User: Which surface of the target does this minibinder cover? The target is a DUF3775 domain-containing protein from Bacillota, possibly a single domain of it.

Target sequence: MLLLRSDKMIKDVEGRIEIFRDIIKLAEKRRKLVESNREYTKENDTLKNYVDNLSFEDVKVLQTVMYLGRDREYDENLSSSEIYKEVRKSFDMQGWDSKEIEAHQMTGKVPLDQYLNSGLEILEINWEK

Starting binder: KEESEEAEQRFQFRARVRARARKERYKRNNKNNKKPTKKERILNILIMLLDDVDEFFDDQRDQISPEDKRILKAILFLLRRLIALVKS

Backbone model:
Amino acid sequence: MLLLRSDKMIKDVEGRIEIFRDIIKLAEKRRKLVESNREYTKENDTLKNYVDNLSFEDVKVLQTVMYLGRDREYDENLSSSEIYKEVRKSFDMQGWDSKEIEAHQMTGKVPLDQYLNSGLEILEINWEK
Amino acid sequence: KEESEEAEQRFQFRARVRARARKERYKRNNKNNKKPTKKERILNILIMLLDDVDEFFDDQRDQISPEDKRILKAILFLLRRLIALVKS
Repeated sequence: MLLLRSDKMIKDVEGRIEIFRDIIKLAEKRRKLVESNREYTKENDTLKNYVDNLSFEDVKVLQTVMYLGRDREYDENLSSSEIYKEVRKSFDMQGWDSKEIEAHQMTGKVPLDQYLNSGLEILEINWEK
Repeated sequence: KEESEEAEQRFQFRARVRARARKERYKRNNKNNKKPTKKERILNILIMLLDDVDEFFDDQRDQISPEDKRILKAILFLLRRLIALVKS
């Protein structure tokens, strides 16, 4: 399978597609339960445990894509690689909290699956294949 | 009216999930029932504020002016920097 390899690779995201797919599926399942006012403890714990087992770099990549997808604020003239790098650089300059804090923020967002999917759409990355 | 009720429902659902997550983090951080240090209290306040501002952004982003978005993002930036400083 040939991944995007232009002048600006999104190796951070494309190398983690299985992680994105797993989290999107877990978060979608939780969101549908929450929005139906049903018990979500098992699904919540599954999502949290999955994210807790990721590396800090994994979580940083996820957070970058999530906030890109939530805010949808990017320069449409940039390549996908440049868009990702600019958002990532902004957070790197802000400083990251601990993995625990970043994971807490991320998994606390009920529409996490929608934000991640939105961010991957902006980056033109197909996570379902 | 239906849109207003749906937005209020989403807010309540998000708030419930977030409240539970905060309770679980508090229990994990305080598993020995020790009185938090001054540093730990300051960190918890800053993290809660970071969460609240970010959640306000989640809930209201389509209704926030471009100028207010810049202000809120600057606040989020400074909160992350302050948390890092206190942890050091």

Advisor: It covers a largely helical, polar surface. Binder helix 1 runs past target V34, Y40 and V110, helix 2 faces target R70, H104 and K109, and helix 3 reaches target D71, Q94 and D97. All structures and effects on binding here are a model's predictions, presumably reasonable guesses, and none is measured. Each trial mutates the parent sequence, meaning the best binder so far.

User: Does I83N help or harm binding?

Advisor: It is predicted to harm it. I83, in helix 3, rests against target D97. With the smaller, polar asparagine, the model cannot place the binder confidently. Lost hydrophobic packing may be responsible, but there is no reliable structure to check. The starting binder remains the parent sequence.

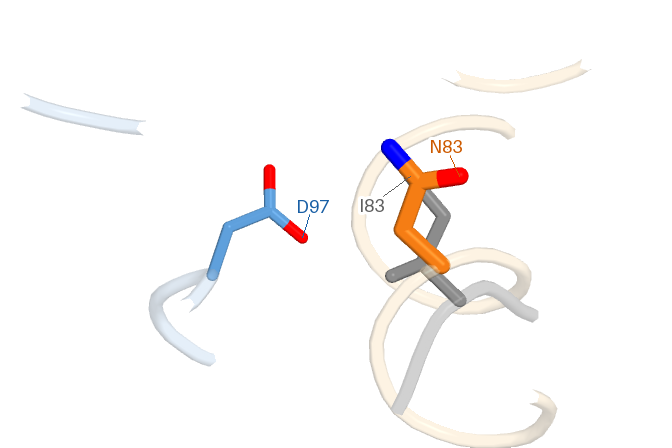
I83N beside target D97, with the old side chain gray, the new one orange and target residues blue. Dashes in these pictures mark polar contacts in a single prediction; the description keeps to bonds found in a majority of the models.

User: Is R61K likely to gain or lose affinity?

Advisor: Likely neither. R61, in helix 2, lies against target R70 and hydrogen bonds to its backbone. Lysine keeps the packing without the bond, and binder D51 also loses its hydrogen bond to target H104. Both losses seem tolerable, and the parent sequence stands.

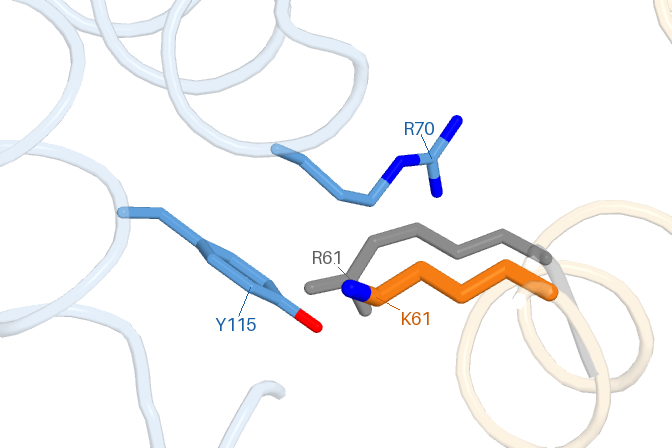
R61K with target R70 and Y115.

User: Does the F77N variant bind more tightly than the parent sequence?

Advisor: No, about as tightly, by prediction. Both side chains touch target Q94 from helix 3, so the ring appears optional. The binder shifts, however: its R61 and R80 gain hydrogen bonds to target Y115 and Y67, while helix 1 loses packing against target E35, V110 and P111. These changes may cancel out. F77 stays.

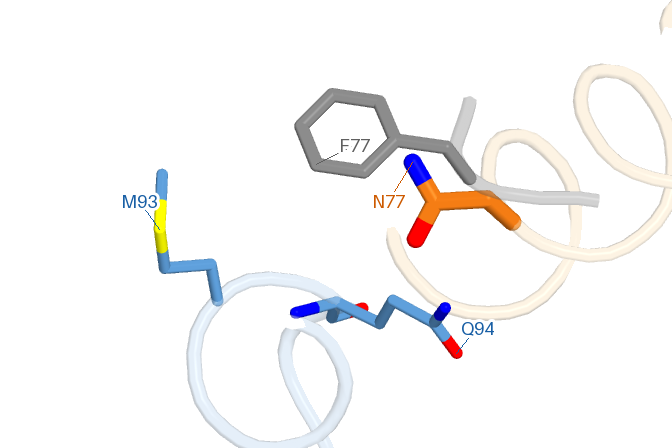
F77N with target M93 and Q94.

User: How does V17H compare with the parent sequence?

Advisor: It probably outperforms it. Valine, in helix 1, only packs against target V34, Y40 and V110. Histidine packs against target Y40, G108 and V110, and hydrogen bonds to target R30, Y40 and the T107 backbone. Its ring can both donate and accept hydrogen bonds, which likely suits this partly polar site.

Elsewhere, binder R14 and R25 gain salt bridges to target E35 and E100, and binder R81 bonds to the backbone of target Q94. V17H joins the parent sequence.

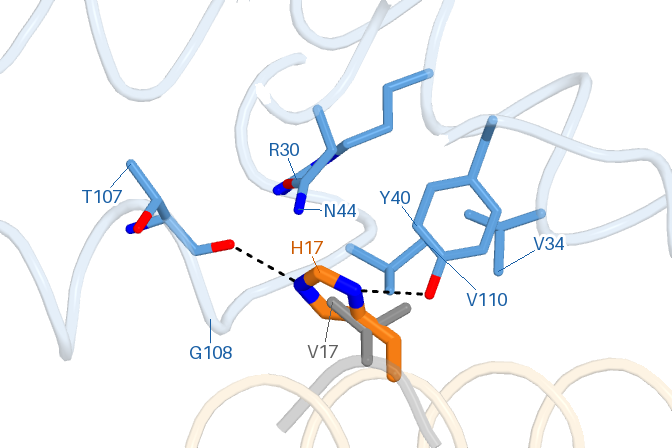
V17H with target R30, V34, Y40, N44, T107, G108 and V110.

User: Does D52I compromise binding?

Advisor: It doesn't; it is predicted to strengthen it. Neither aspartate nor isoleucine at this helix 2 position makes steady contact with the target, so the contacts offer no explanation. An effect on the binder's own fold is possible. The parent sequence now carries V17H/D52I.

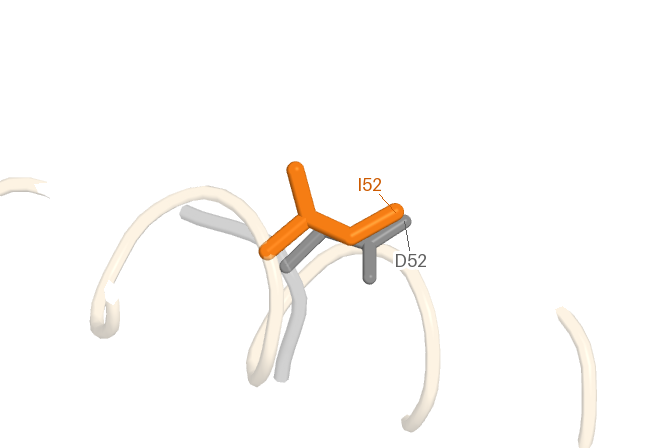
D52I, with no target residue near enough to be drawn.

User: Is A84R a help or a harm?

Advisor: Neither, really, in the prediction. Alanine, in helix 3, only grazes target D97. Arginine reaches target G95 but forms no salt bridge with that nearby aspartate, which may be why its charge brings no benefit. A84 is kept.

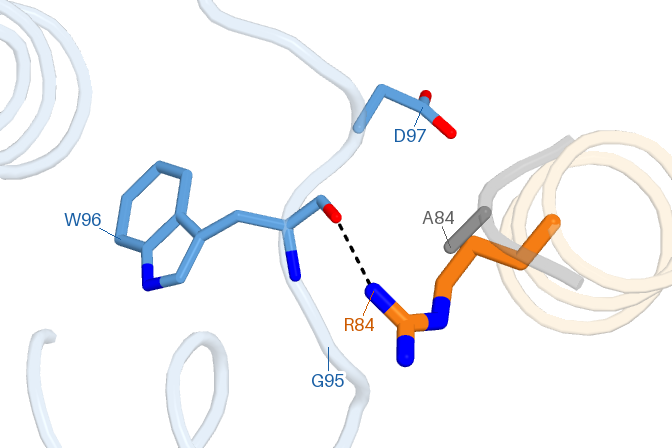
A84R with target G95, W96 and D97.

User: Would A21Q gain or lose affinity?

Advisor: It is likely to lose affinity. A21, in helix 1, just brushes target H104. Glutamine packs against that histidine and hydrogen bonds to its backbone and to target T107. Binder D58 also gains packing against target K109, while binder R25 loses its packing against target E100. Despite the added bonds, the longer side chain may fit poorly here, and the mutation is dropped.

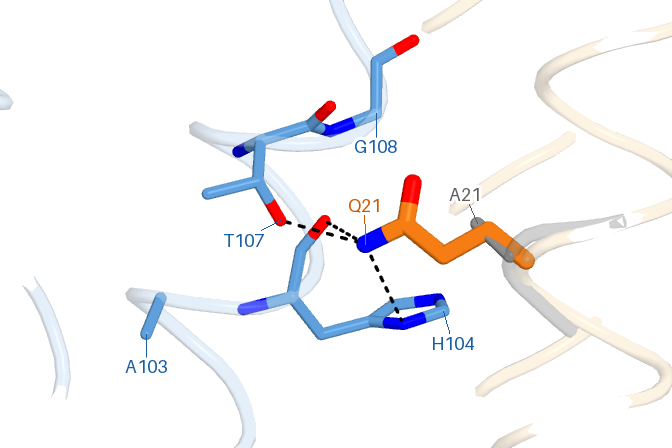
A21Q with target A103, H104, T107 and G108.

User: Does K87L make the binder hold on more tightly?

Advisor: No, the predicted affinity is about the same. At the end of helix 3, lysine and leucine both sit at the fringe of target S98 and I101, probably too loosely for their chemistry to matter much. Binder R61 stops packing against target R70, at no evident cost. K87 stays.

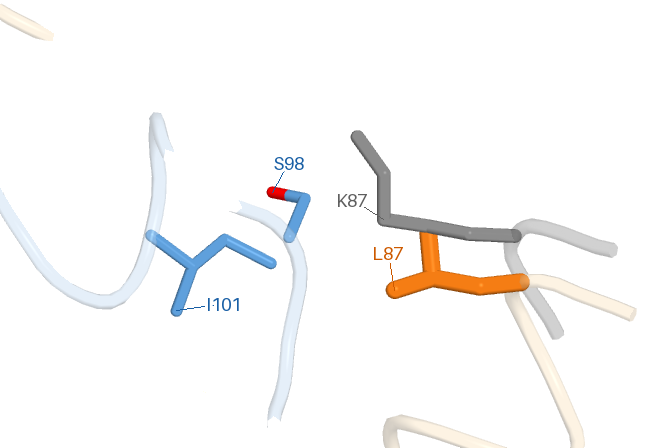
K87L with target S98 and I101.

User: How does R20H fare against the parent sequence?

Advisor: It probably underperforms it by a wide margin. R20, in helix 1, lies against target Y40 and hydrogen bonds to target T41. Histidine only skims target Y40 and N44, suggesting that arginine's reach matters. Binder E24 and R25 also lose their salt bridges to target K48 and E100. New packing of binder F57 and K73 against target D71 apparently cannot compensate, so R20 is retained.

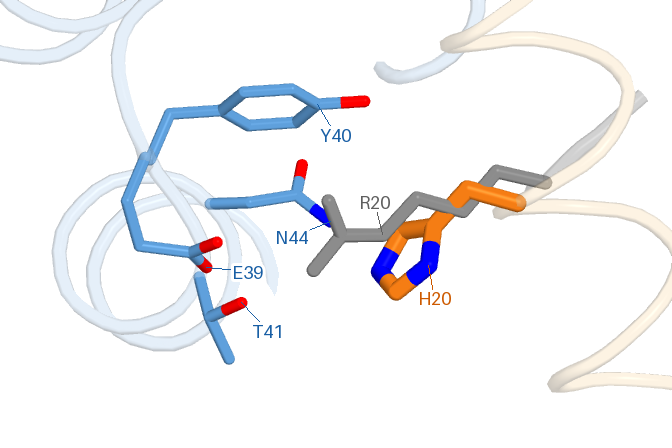
R20H with target E39, Y40, T41 and N44.

User: Is binding compromised by R25D?

Advisor: Yes, severely, according to the model. R25, in helix 1, packs against target E100 and H104 and forms a salt bridge with E100. Aspartate keeps only the histidine contact. Replacing an attractive charge with a repulsive one near the glutamate likely explains the drop, even though binder D58 gains packing against target K109. The mutation is rejected.

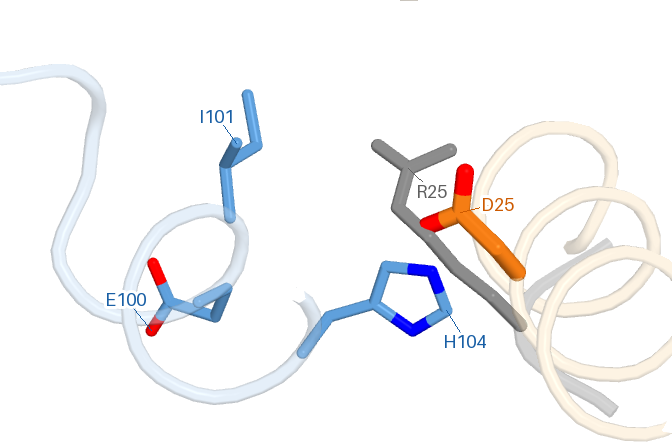
R25D with target E100, I101 and H104.

User: Does F13L help or harm?

Advisor: The prediction is that it does neither. Like phenylalanine, leucine packs against target V34, E35 and N37 from helix 1, so a nonaromatic hydrophobic side chain seems sufficient. Binder D58 loses a hydrogen bond to target Y115 without an apparent penalty. The parent sequence is unchanged.

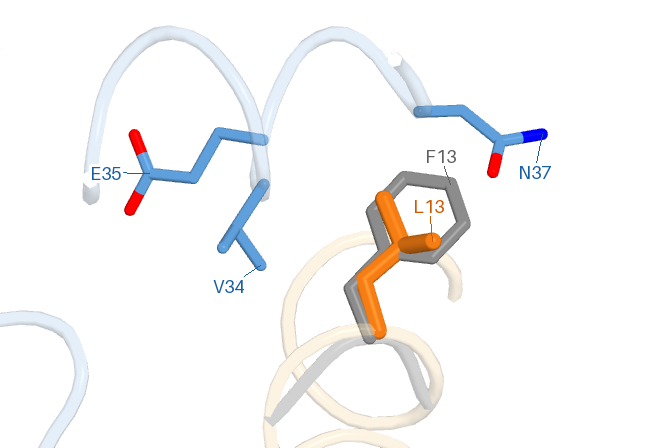
F13L with target V34, E35 and N37.

User: With V17H/D52I in place, is R61K likely to gain or lose affinity?

Advisor: Affinity probably holds again. Arginine here touches target R70 and D71 and bonds to the R70 backbone, while lysine keeps only the packing against R70. That hydrogen bond thus looks dispensable in both backgrounds. With nothing gained, R61 stays.

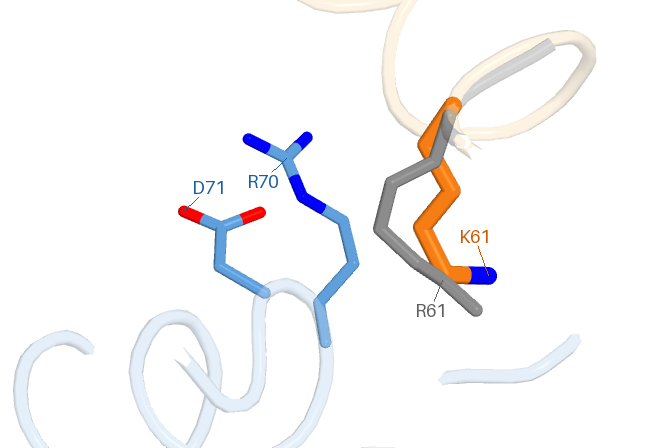
R61K with target R70 and D71.

User: Does the R14A variant bind more tightly?

Advisor: No, it is expected to bind about as tightly. R14, in helix 1, rests on target V110 and P111, and alanine reaches only V110. The long, charged side chain seems to offer little net benefit on this nonpolar patch. The mutation is not carried forward.

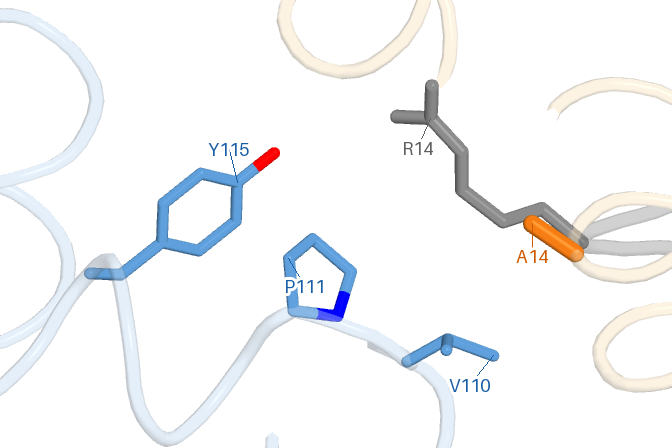
R14A with target V110, P111 and Y115.

User: How does D54L measure up to the parent sequence?

Advisor: It probably falls far short. D54, in helix 2, forms salt bridges with target R70 and K109, plus a backbone hydrogen bond with R70. Leucine leaves no dependable predicted arrangement of the complex. It likely deprives two positive charges of their shared partner, so the aspartate is kept.

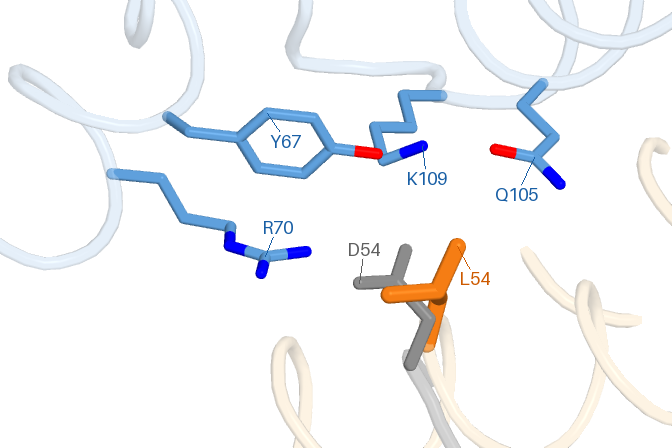
D54L with target Y67, R70, Q105 and K109.

User: Does R14V compromise binding?

Advisor: No, the model has it strengthening binding. Valine keeps arginine's contact with target V110 and gives up P111. Alanine does the same without a gain, so removing the charge seems insufficient; valine's branched, hydrophobic side chain may fit V110 better. Binder D58 also gains packing against target K109, and binder R28 is no longer close to the like charge of target K48. R14V enters the parent sequence.

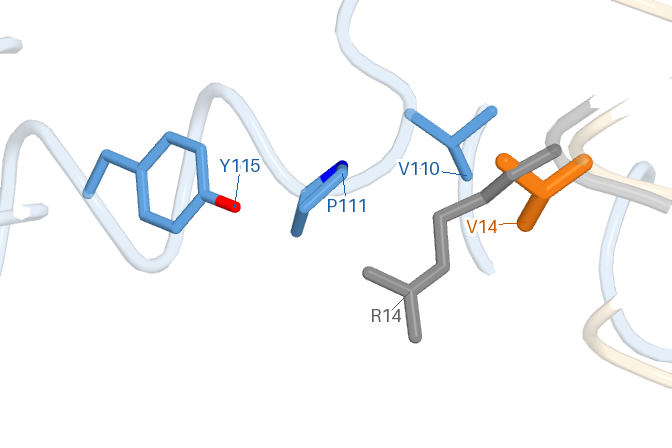
R14V with target V110, P111 and Y115.

User: Does A21R help or harm binding?

Advisor: It is predicted to harm it greatly. Where alanine scarcely meets target H104, arginine hydrogen bonds to it and packs against it and target G108. But binder H17 loses its bonds to target R30 and the T107 backbone, along with its packing against target Y40, and binder R28 again approaches target K48.

A new salt bridge from binder R20 to target E39 and packing of binder I83 against target D97 do not rescue it. Since glutamine also does worse, position 21 probably has little room to spare. Alanine stays.

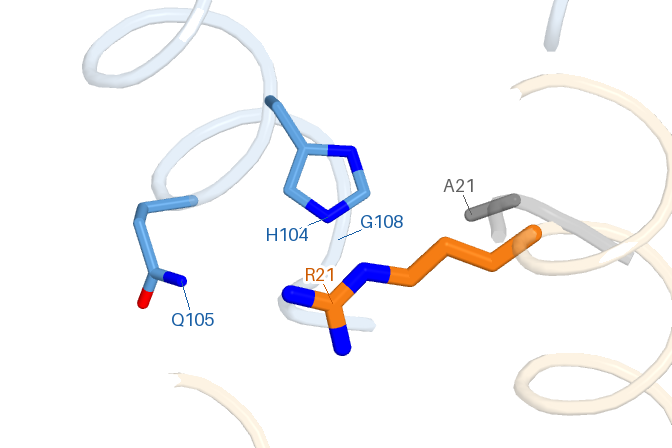
A21R with target H104, Q105 and G108.

User: Which design is best overall?

Advisor: The one carrying R14V/V17H/D52I. It is predicted to bind far better than the starting binder, with a confidently modelled interface.

Final binder: KEESEEAEQRFQFVARHRARARKERYKRNNKNNKKPTKKERILNILIMLLDIVDEFFDDQRDQISPEDKRILKAILFLLRRLIALVKS

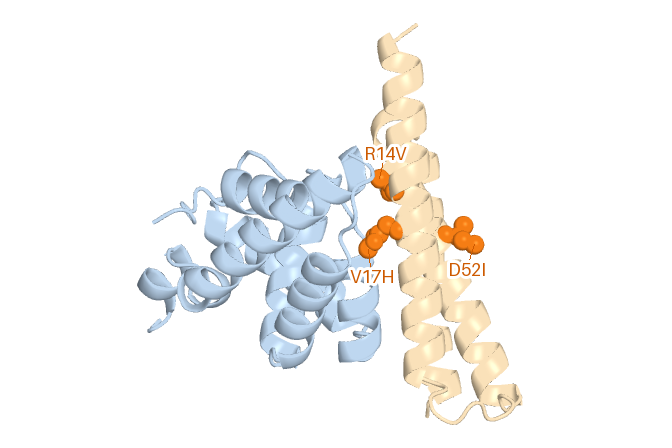
The final complex, with the target pale blue, the binder pale orange and side chains that differ from the start as orange spheres.

User: What does this target want from a binder?

Advisor: On helix 1, the predictions favor histidine at 17, bonding to target R30, Y40 and T107, and a compact hydrophobic valine at 14 against target V110. They favor arginine at 20, reaching target Y40 and T41, and at 25, beside target H104 and E100, although the salt bridge to E100 is absent from the final model. Position 21 does best small.

On helix 2, they favor aspartate at 54, which shares target R70 and K109 with binder D58. Isoleucine is preferred to aspartate at binder position 52, for reasons the interface does not reveal. On helix 3, isoleucine is preferred to asparagine at 83. Binder K73 and R80 form salt bridges with target D71/E73 and D97/E102 respectively, though no trial tests them. Binder positions 13, 61, 77, 84 and 87 tolerate the substitutions tried.

The predictions argue against removing the charge at 54, reversing it at 25, shortening the side chain at 20 or lengthening it at 21, where extra hydrogen bonds come with weaker expected binding.